Mutating a minibinder against a Bacillaceae DUF3889 domain-containing protein

The surface this binder covers on its target, a DUF3889 domain-containing protein from Bacillaceae, spans a helix, a strand and a long loop toward the N-terminus. It mixes charged side chains with aliphatic and aromatic ones.

Target sequence: MSCFLIAGILAGIAEPRLVYSAHQQEPAYAKWSRIAIQEVKRKYPDAKLLDYKHIGREKVDAELAAEKFKLWVRQGSREFGLFVTVEFNEKTQKVKSIHFKESES

Starting binder, 76 residues in length with three helices: QPPKDGFLSGKFVDALEQRLSVAKSRERRLKYMDVFDEAYDEYNRNPEPDEEKIFEKFLRKMDKLYEEFLREDAAQ

Here is the predicted structure of the unmutated complex.
């Protein structure tokens, strides 16, 4: 009788704790999410942040990577999505460009 | 005056994402986002912000919302 044990991996699932969880490591993309949020606030100074999602990182070329985010914002009576792409040099860790794309959804 | 470097450390984003991942409705997600926006504004309003105090207050408000939602779910 063979026992097929595949451990159920719950890694990456945040515990829904009611208590303080300040000891968690900063995600690798956190520097770039901060930059993305600052740039949205700068470009849309009166906008209220309604939602936030880190989409992921992709390699652009040998030296450049991009971190991609989606924010949902309200500016006056408008609510809309903003795809934010932060391109940066992986070696120097400096931003090369930041691109925005408005989205209806 | 130029924006402060590291306006809010990534631990705020991490905590926000954890709560958003379990929020069952847009209304609940909005309430978590309100708490995050409040922390953002508090940090940037203060020329010498105490990030650890702001984070502790942020977590308490996030936990209070989470507890409220758990009570709502248990009442259904």
């Amino acid at each position: 009788m063979s026992c097929f044990l595949i451990a159920g991996i719950l890694a990456g699932i945040a515990e829904p704790r009611l208590v303080y969880s300040a000891h968690q490591q900063e995600p690798a993309y956190a520097k770039w999410s901060r930059i993305a949020i600052q740039e949205v606030k700068r470009k849309y100074p009166d906008a209220k942040l309604l939602d936030y999602k880190h989409i992921g990182r992709e390699k652009v070329d040998a030296e450049l990577a991009a971190e991609k985010f989606k924010l949902w914002v309200r500016q006056g009576s408008r609510e809309f999505g903003l795809f934010v792409t932060v391109e940066f040099n992986e070696k120097t860790q400096k931003v090369k460009s930041i691109h925005f794309k408005e989205s209806e959804s | 005056q130029p924006p402060k470097d590291g306006f809010l450390s990534g631990k705020f984003v991490d905590a926000l994402e954890q709560r958003l991942s379990v929020a069952k409705s847009r209304e609940r997600r909005l309430k978590y986002m309100d708490v995050f926006d409040e922390a953002y504004d508090e940090y940037n309003r203060n020329p010498e912000p105490d990030e650890e105090k702001i984070f502790e207050k942020f977590l308490r408000k996030m936990d209070k919302l989470y507890e409220e939602f758990l009570r709502e779910d248990a009442a259904q």

All structures and mutation effects here are computed predictions, not measurements. Each variant is made from the parent, meaning the best design so far, and compared with it. Mutations are always in the binder.

How does L20Y+D63T affect the thermodynamic favourability of binding?

Prediction: It goes down. In the parent, L20 on helix 1 grazes target D51 and Y52, and D63 on helix 3 rests on target L18. The variant cannot be placed reliably on the target, and neither mutation can be blamed alone.

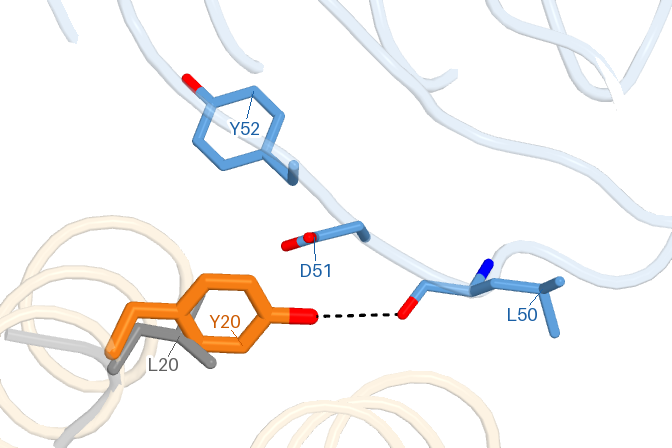
L20Y beside target L50, D51 and Y52, with the old side chain gray, the new one orange and target residues blue. Only one of the repeated predictions is pictured each time, with dashes for its possible hydrogen bonds; the discussion ignores those that don't recur across predictions.

Weaker or stronger: the binder with M33G?

Prediction: Much weaker. Binder M33, on helix 2, lies across the target strand from L49 to Y52. With glycine, no dependable binding arrangement emerges, probably because that packing is lost and the helix becomes more flexible.

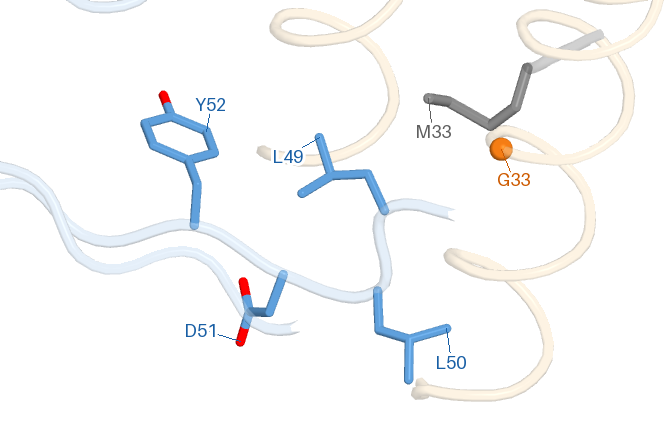
M33G with target L49, L50, D51 and Y52.

Does K4H+D37N do anything to binding at all?

Prediction: Yes, it strengthens it greatly, and this variant becomes the parent. On helix 2, binder D37 forms a salt bridge with target K41 and touches target L49. N37 instead hydrogen bonds to the backbone of that leucine, against which binder F36 now packs too. Asparagine's amide can donate a hydrogen bond where a carboxylate cannot, which may suit a strand edge. In the binder's opening loop, K4 only brushes target Q38 and H4 has no lasting contact, so D37N is the likelier cause, though it is not tested alone.

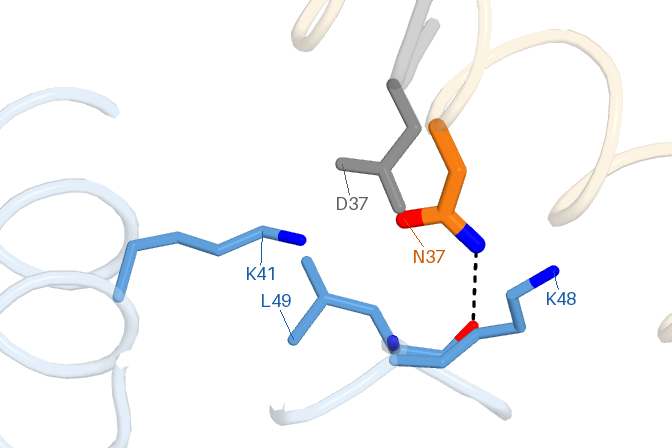
D37N with target K41, K48 and L49.

Should S9R+D41Q be considered a gain-of-binding variant?

Prediction: No, it loses a great deal of binding. Binder S9, in the loop, and D41, on helix 2, only skim target R34 and K41 respectively, and the variant's placement is uncertain. Adding positive charge and removing negative charge near these basic residues may be unfavourable.

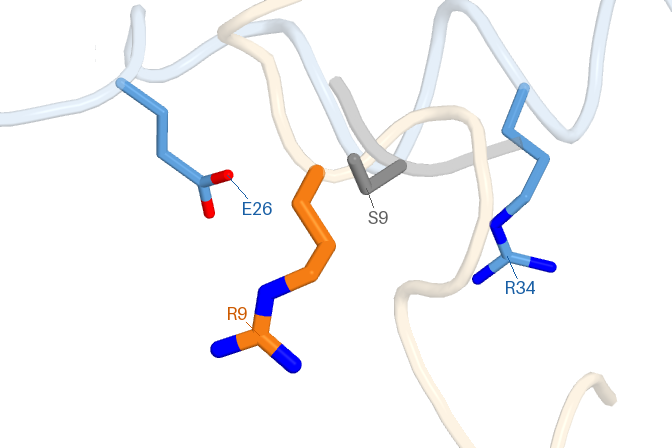
S9R with target E26 and R34.

Does D34Y undermine what the parent already does well against the target?

Prediction: Yes, it undermines it. Binder D34, on helix 2, is just within reach of target K48, while tyrosine finds no consistent partner. Even a loose attraction between opposite charges may be worth keeping.

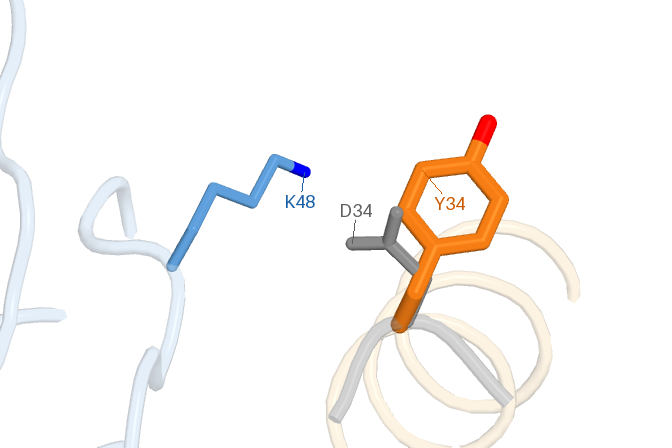
D34Y with target K48.

Claim: the L8Y variant and the parent bind the target about equally. True or false?

Prediction: False; the variant binds worse. Binder L8, in the loop, hardly meets target R34, whereas tyrosine lies against both R34 and Q38. However, binder F7 loses target Q38 and binder F36 loses target L49, suggesting that the ring makes its contacts at the expense of existing ones.

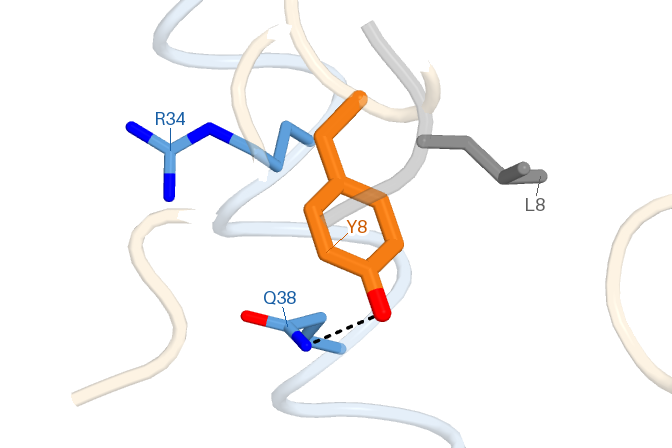
L8Y with target R34 and Q38.

How is the thermodynamic favourability of binding affected by Y40R+D63E?

Prediction: It goes down sharply. Binder Y40, on helix 2, leans on target K41, while binder D63 has no stable contact in this parent. The variant has no clear bound position. Repulsion between arginine and the target lysine is plausible, but the two mutations are not separated.

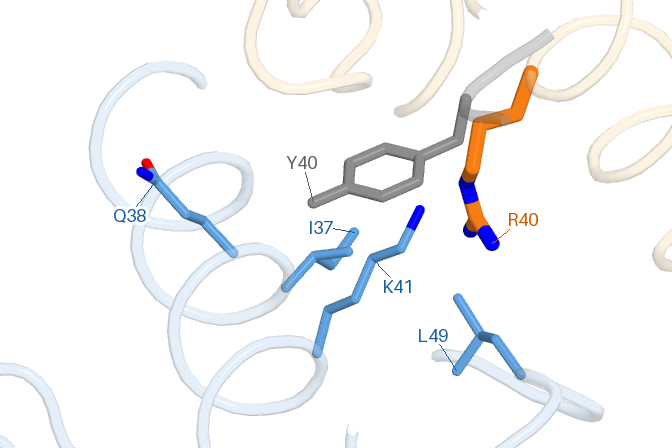
Y40R with target I37, Q38, K41 and L49.

Weaker or stronger: the binder with L16H+Y40H?

Prediction: Much weaker. The tyrosine against target K41 is replaced again, and the modelled complex is unreliable. Binder L16, on helix 1, has no regular target contact in the parent, so any harm from a polar histidine there might come through the binder's own fold.

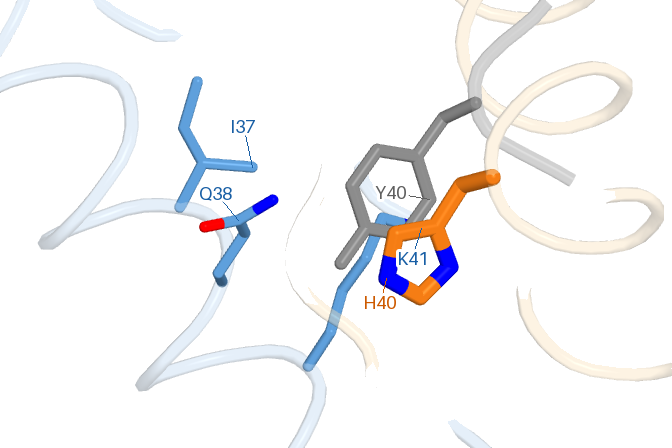
Y40H with target I37, Q38 and K41.

Does Q18Y do anything to binding at all?

Prediction: Yes, it weakens it. Binder Q18, on helix 1, sits against target Y20, while tyrosine meets target P16 instead. The larger side chain may force a poorer fit with the target loop.

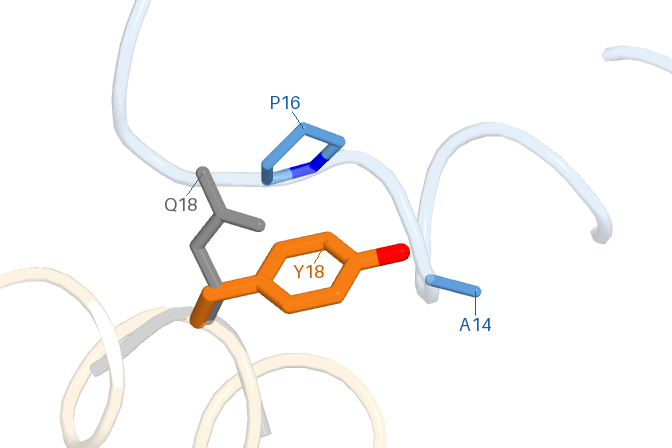
Q18Y with target A14 and P16, the old binder overlaid on the new pose.

Should F7W+D63R be considered a gain-of-binding variant?

Prediction: No, it loses binding. Binder F7, in the loop, covers target R34 and Q38, but tryptophan keeps only Q38. Binder R63 gains a salt bridge to target E15 and binder V13 reaches target S33, while binder F36 leaves target L49. The new contacts apparently do not repay the lost packing.

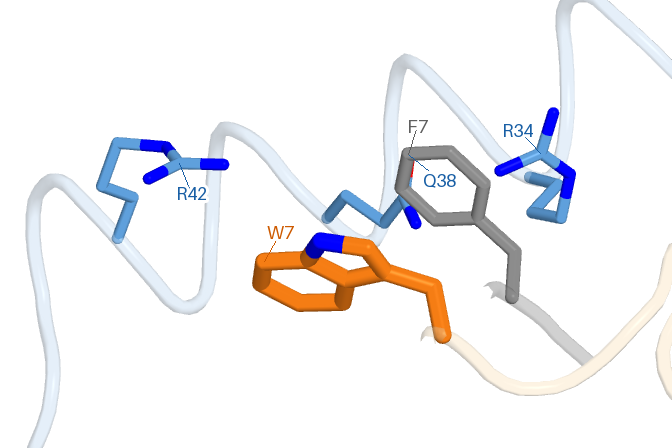
F7W with target R34, Q38 and R42.

Does R19Q undermine what the parent already does well?

Prediction: Yes, it undermines it. Neither arginine nor glutamine at this helix 1 position holds a target contact, so the contacts do not explain the loss.

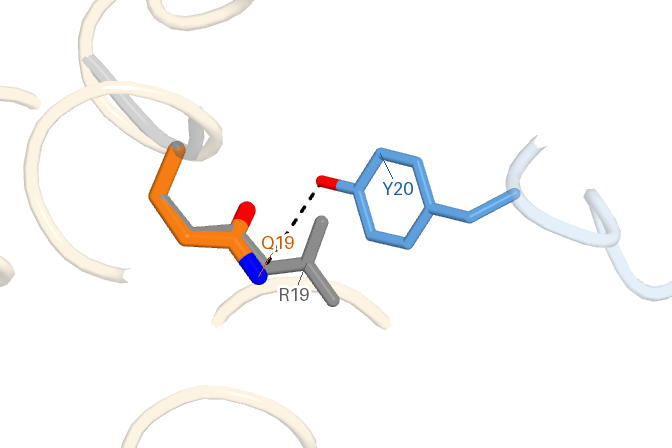
R19Q with target Y20, the old binder overlaid on the new pose.

Claim: the G10T variant and the parent bind about equally. True or false?

Prediction: False; the variant binds better and becomes the parent. Binder G10, on helix 1, scarcely reaches target R34. Threonine packs against that arginine and hydrogen bonds to target E26. Its methyl and hydroxyl groups seem to suit a small gap with polar surroundings.

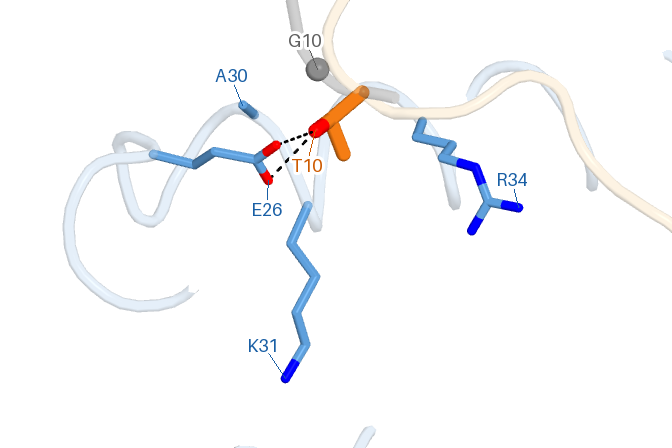
G10T with target E26, A30, K31 and R34.

How does L8K+R29K affect the thermodynamic favourability of binding?

Prediction: It goes down. In this parent, the backbone of binder L8 hydrogen bonds to target R34, which K8 only grazes. Binder R29, on helix 2, packs and forms a salt bridge with target D51, and hydrogen bonds to the backbone of target Y52. Lysine, lacking arginine's broad guanidinium group, keeps only the salt bridge. Despite gains elsewhere, binder F7 also loses target R34 and Q38. Either mutation could be responsible.

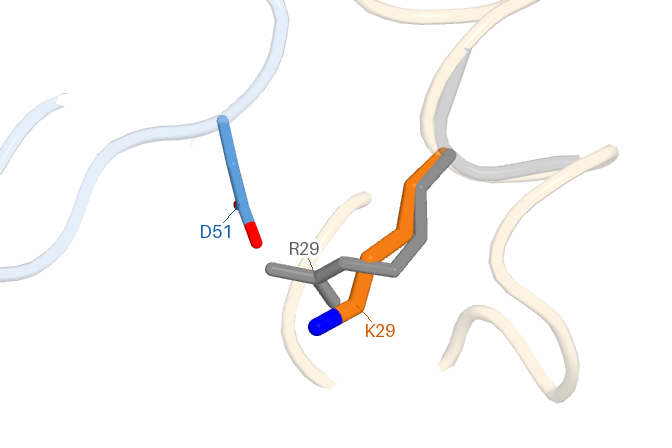
R29K with target D51, the old binder overlaid on the new pose.

Weaker or stronger: the binder with L30W+Y40L?

Prediction: Much weaker. On helix 2, binder W30 keeps leucine's contact with target L50 and adds target R74, while binder L40 still meets target K41. Other contacts appear, but binder V13 leaves target I37, and binder E17 and R29 lose hydrogen bonds to target S33 and Y52 respectively. The pair may shift how the binder sits.

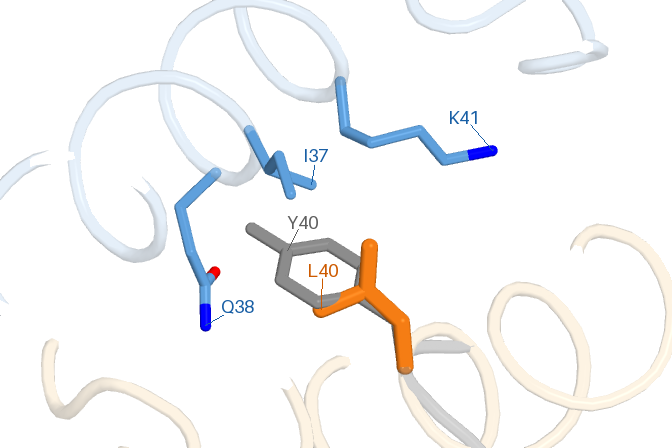
Y40L with target I37, Q38 and K41, the old binder overlaid on the new pose.

Does Y40D do anything to binding at all?

Prediction: Not really, it is neutral, and the parent stays. Tyrosine's packing against target K41 gives way to a salt bridge. Lysine offers both a hydrocarbon stem and a charged tip, and engaging either seems about equally useful here.

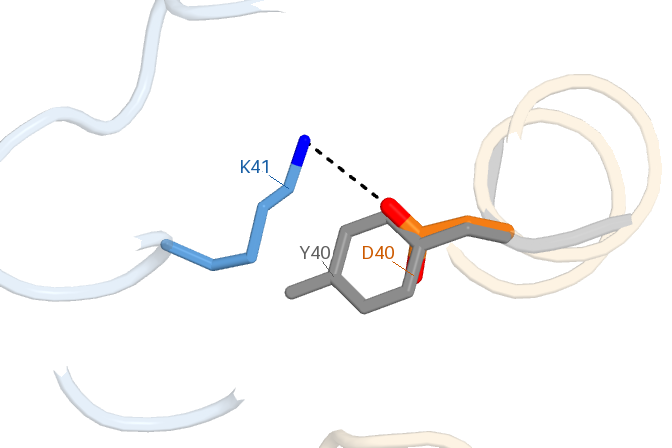
Y40D with target K41, the old binder overlaid on the new pose.

Should R19Y+Y40I be considered a gain-of-binding variant?

Prediction: Yes, it gains binding and becomes the parent. Where binder R19 has no fixed partner, Y19 lies against target V19 and Y20, and binder I40 maintains the contact with target K41. Binder F7, Q18 and Y66 gain target K41, Y20 and L18 respectively, although binder T10 leaves target R34. Covering the hydrophobic stretch of the target loop probably helps, but neither mutation is tested alone.

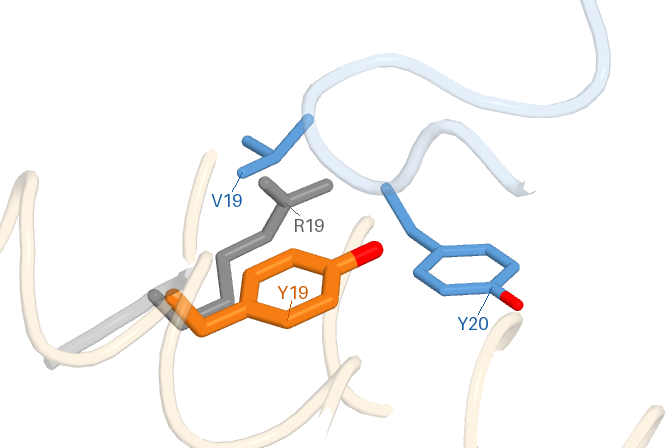
R19Y with target V19 and Y20, the old binder overlaid on the new pose.

Does E17V undermine what the parent already does well?

Prediction: No, it keeps pace, though it is not carried forward. Binder E17, on helix 1, both touches and hydrogen bonds to target Y29 and Y52. Valine retains only packing with Y52, while the backbone of binder L59 gains a hydrogen bond to target R17. Glutamate's bonds may do little more than offset the cost of taking its charge out of water.

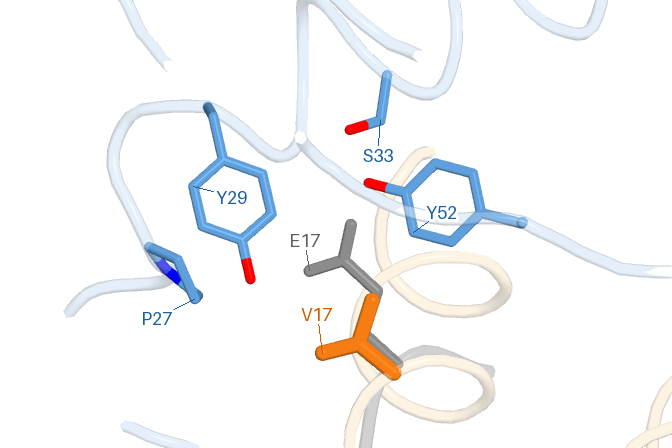
E17V with target P27, Y29, S33 and Y52.

Claim: the V13Y+L30M variant and the parent bind about equally. True or false?

Prediction: False; the variant binds far worse. Both positions keep their partners: target R34 and I37 for binder Y13 on helix 1, and target L50 for binder M30. Yet binder T10, F36 and I40 lose target A30, L49 and K41 respectively. The bulky tyrosine may prop the interface open, though methionine could contribute.

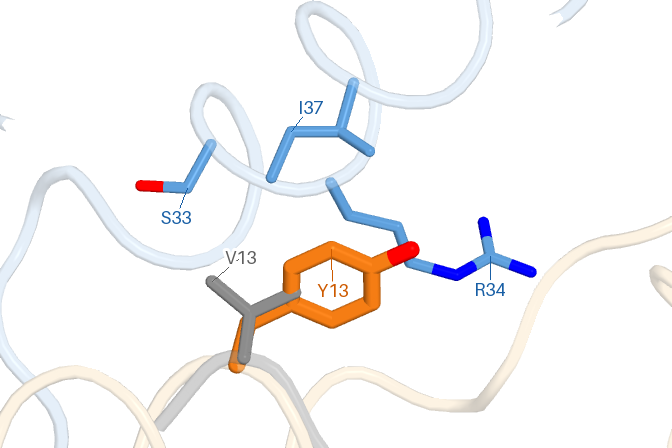
V13Y with target S33, R34 and I37.

The best design overall carries K4H+G10T+R19Y+D37N+Y40I. It is predicted to bind far better than the starting binder, and its interface is modelled with confidence.

Final sequence: QPPHDGFLSTKFVDALEQYLSVAKSRERRLKYMDVFNEAIDEYNRNPEPDEEKIFEKFLRKMDKLYEEFLREDAAQ

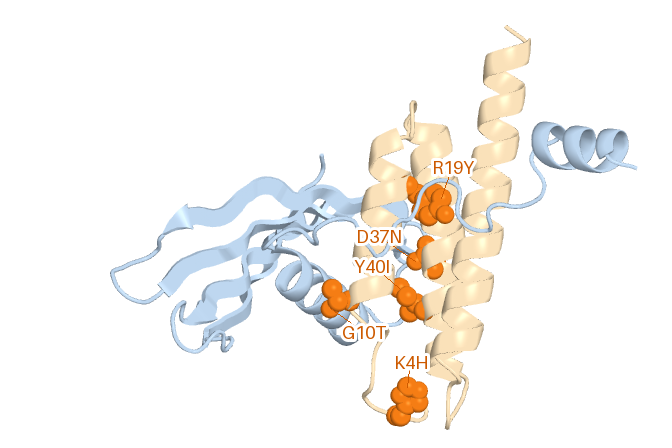
The whole final complex, with the target pale blue, the binder pale orange and side chains that differ from the start as orange spheres.

What does this target want from a binder? Along the target strand, the predictions favour methionine at binder position 33 for broad packing and arginine at 29 to engage both target D51 and the neighbouring backbone. The best design also has asparagine at 37, bonded to the backbone of target L49, with binder L30 and F36 adding hydrophobic contact. Aspartate fares better than tyrosine at binder position 34, near target K48.

Against the target helix, the favoured binder has F7 and L8 in its loop, followed by compact T10 and V13. Against the target loop, it presents aromatic Y19 and Y66 and keeps Q18. There is some latitude: valine matches glutamate at binder position 17, and aspartate matches tyrosine at 40, where the best design has isoleucine.

The predictions argue against stripping the side chain from binder position 33 and, on the evidence of paired mutations, against adding positive charge near target R34 and K41. They also disfavour the variants with larger aromatic side chains at binder positions 7, 8, 13, 18 and 30, in which new contacts come with the loss of established ones.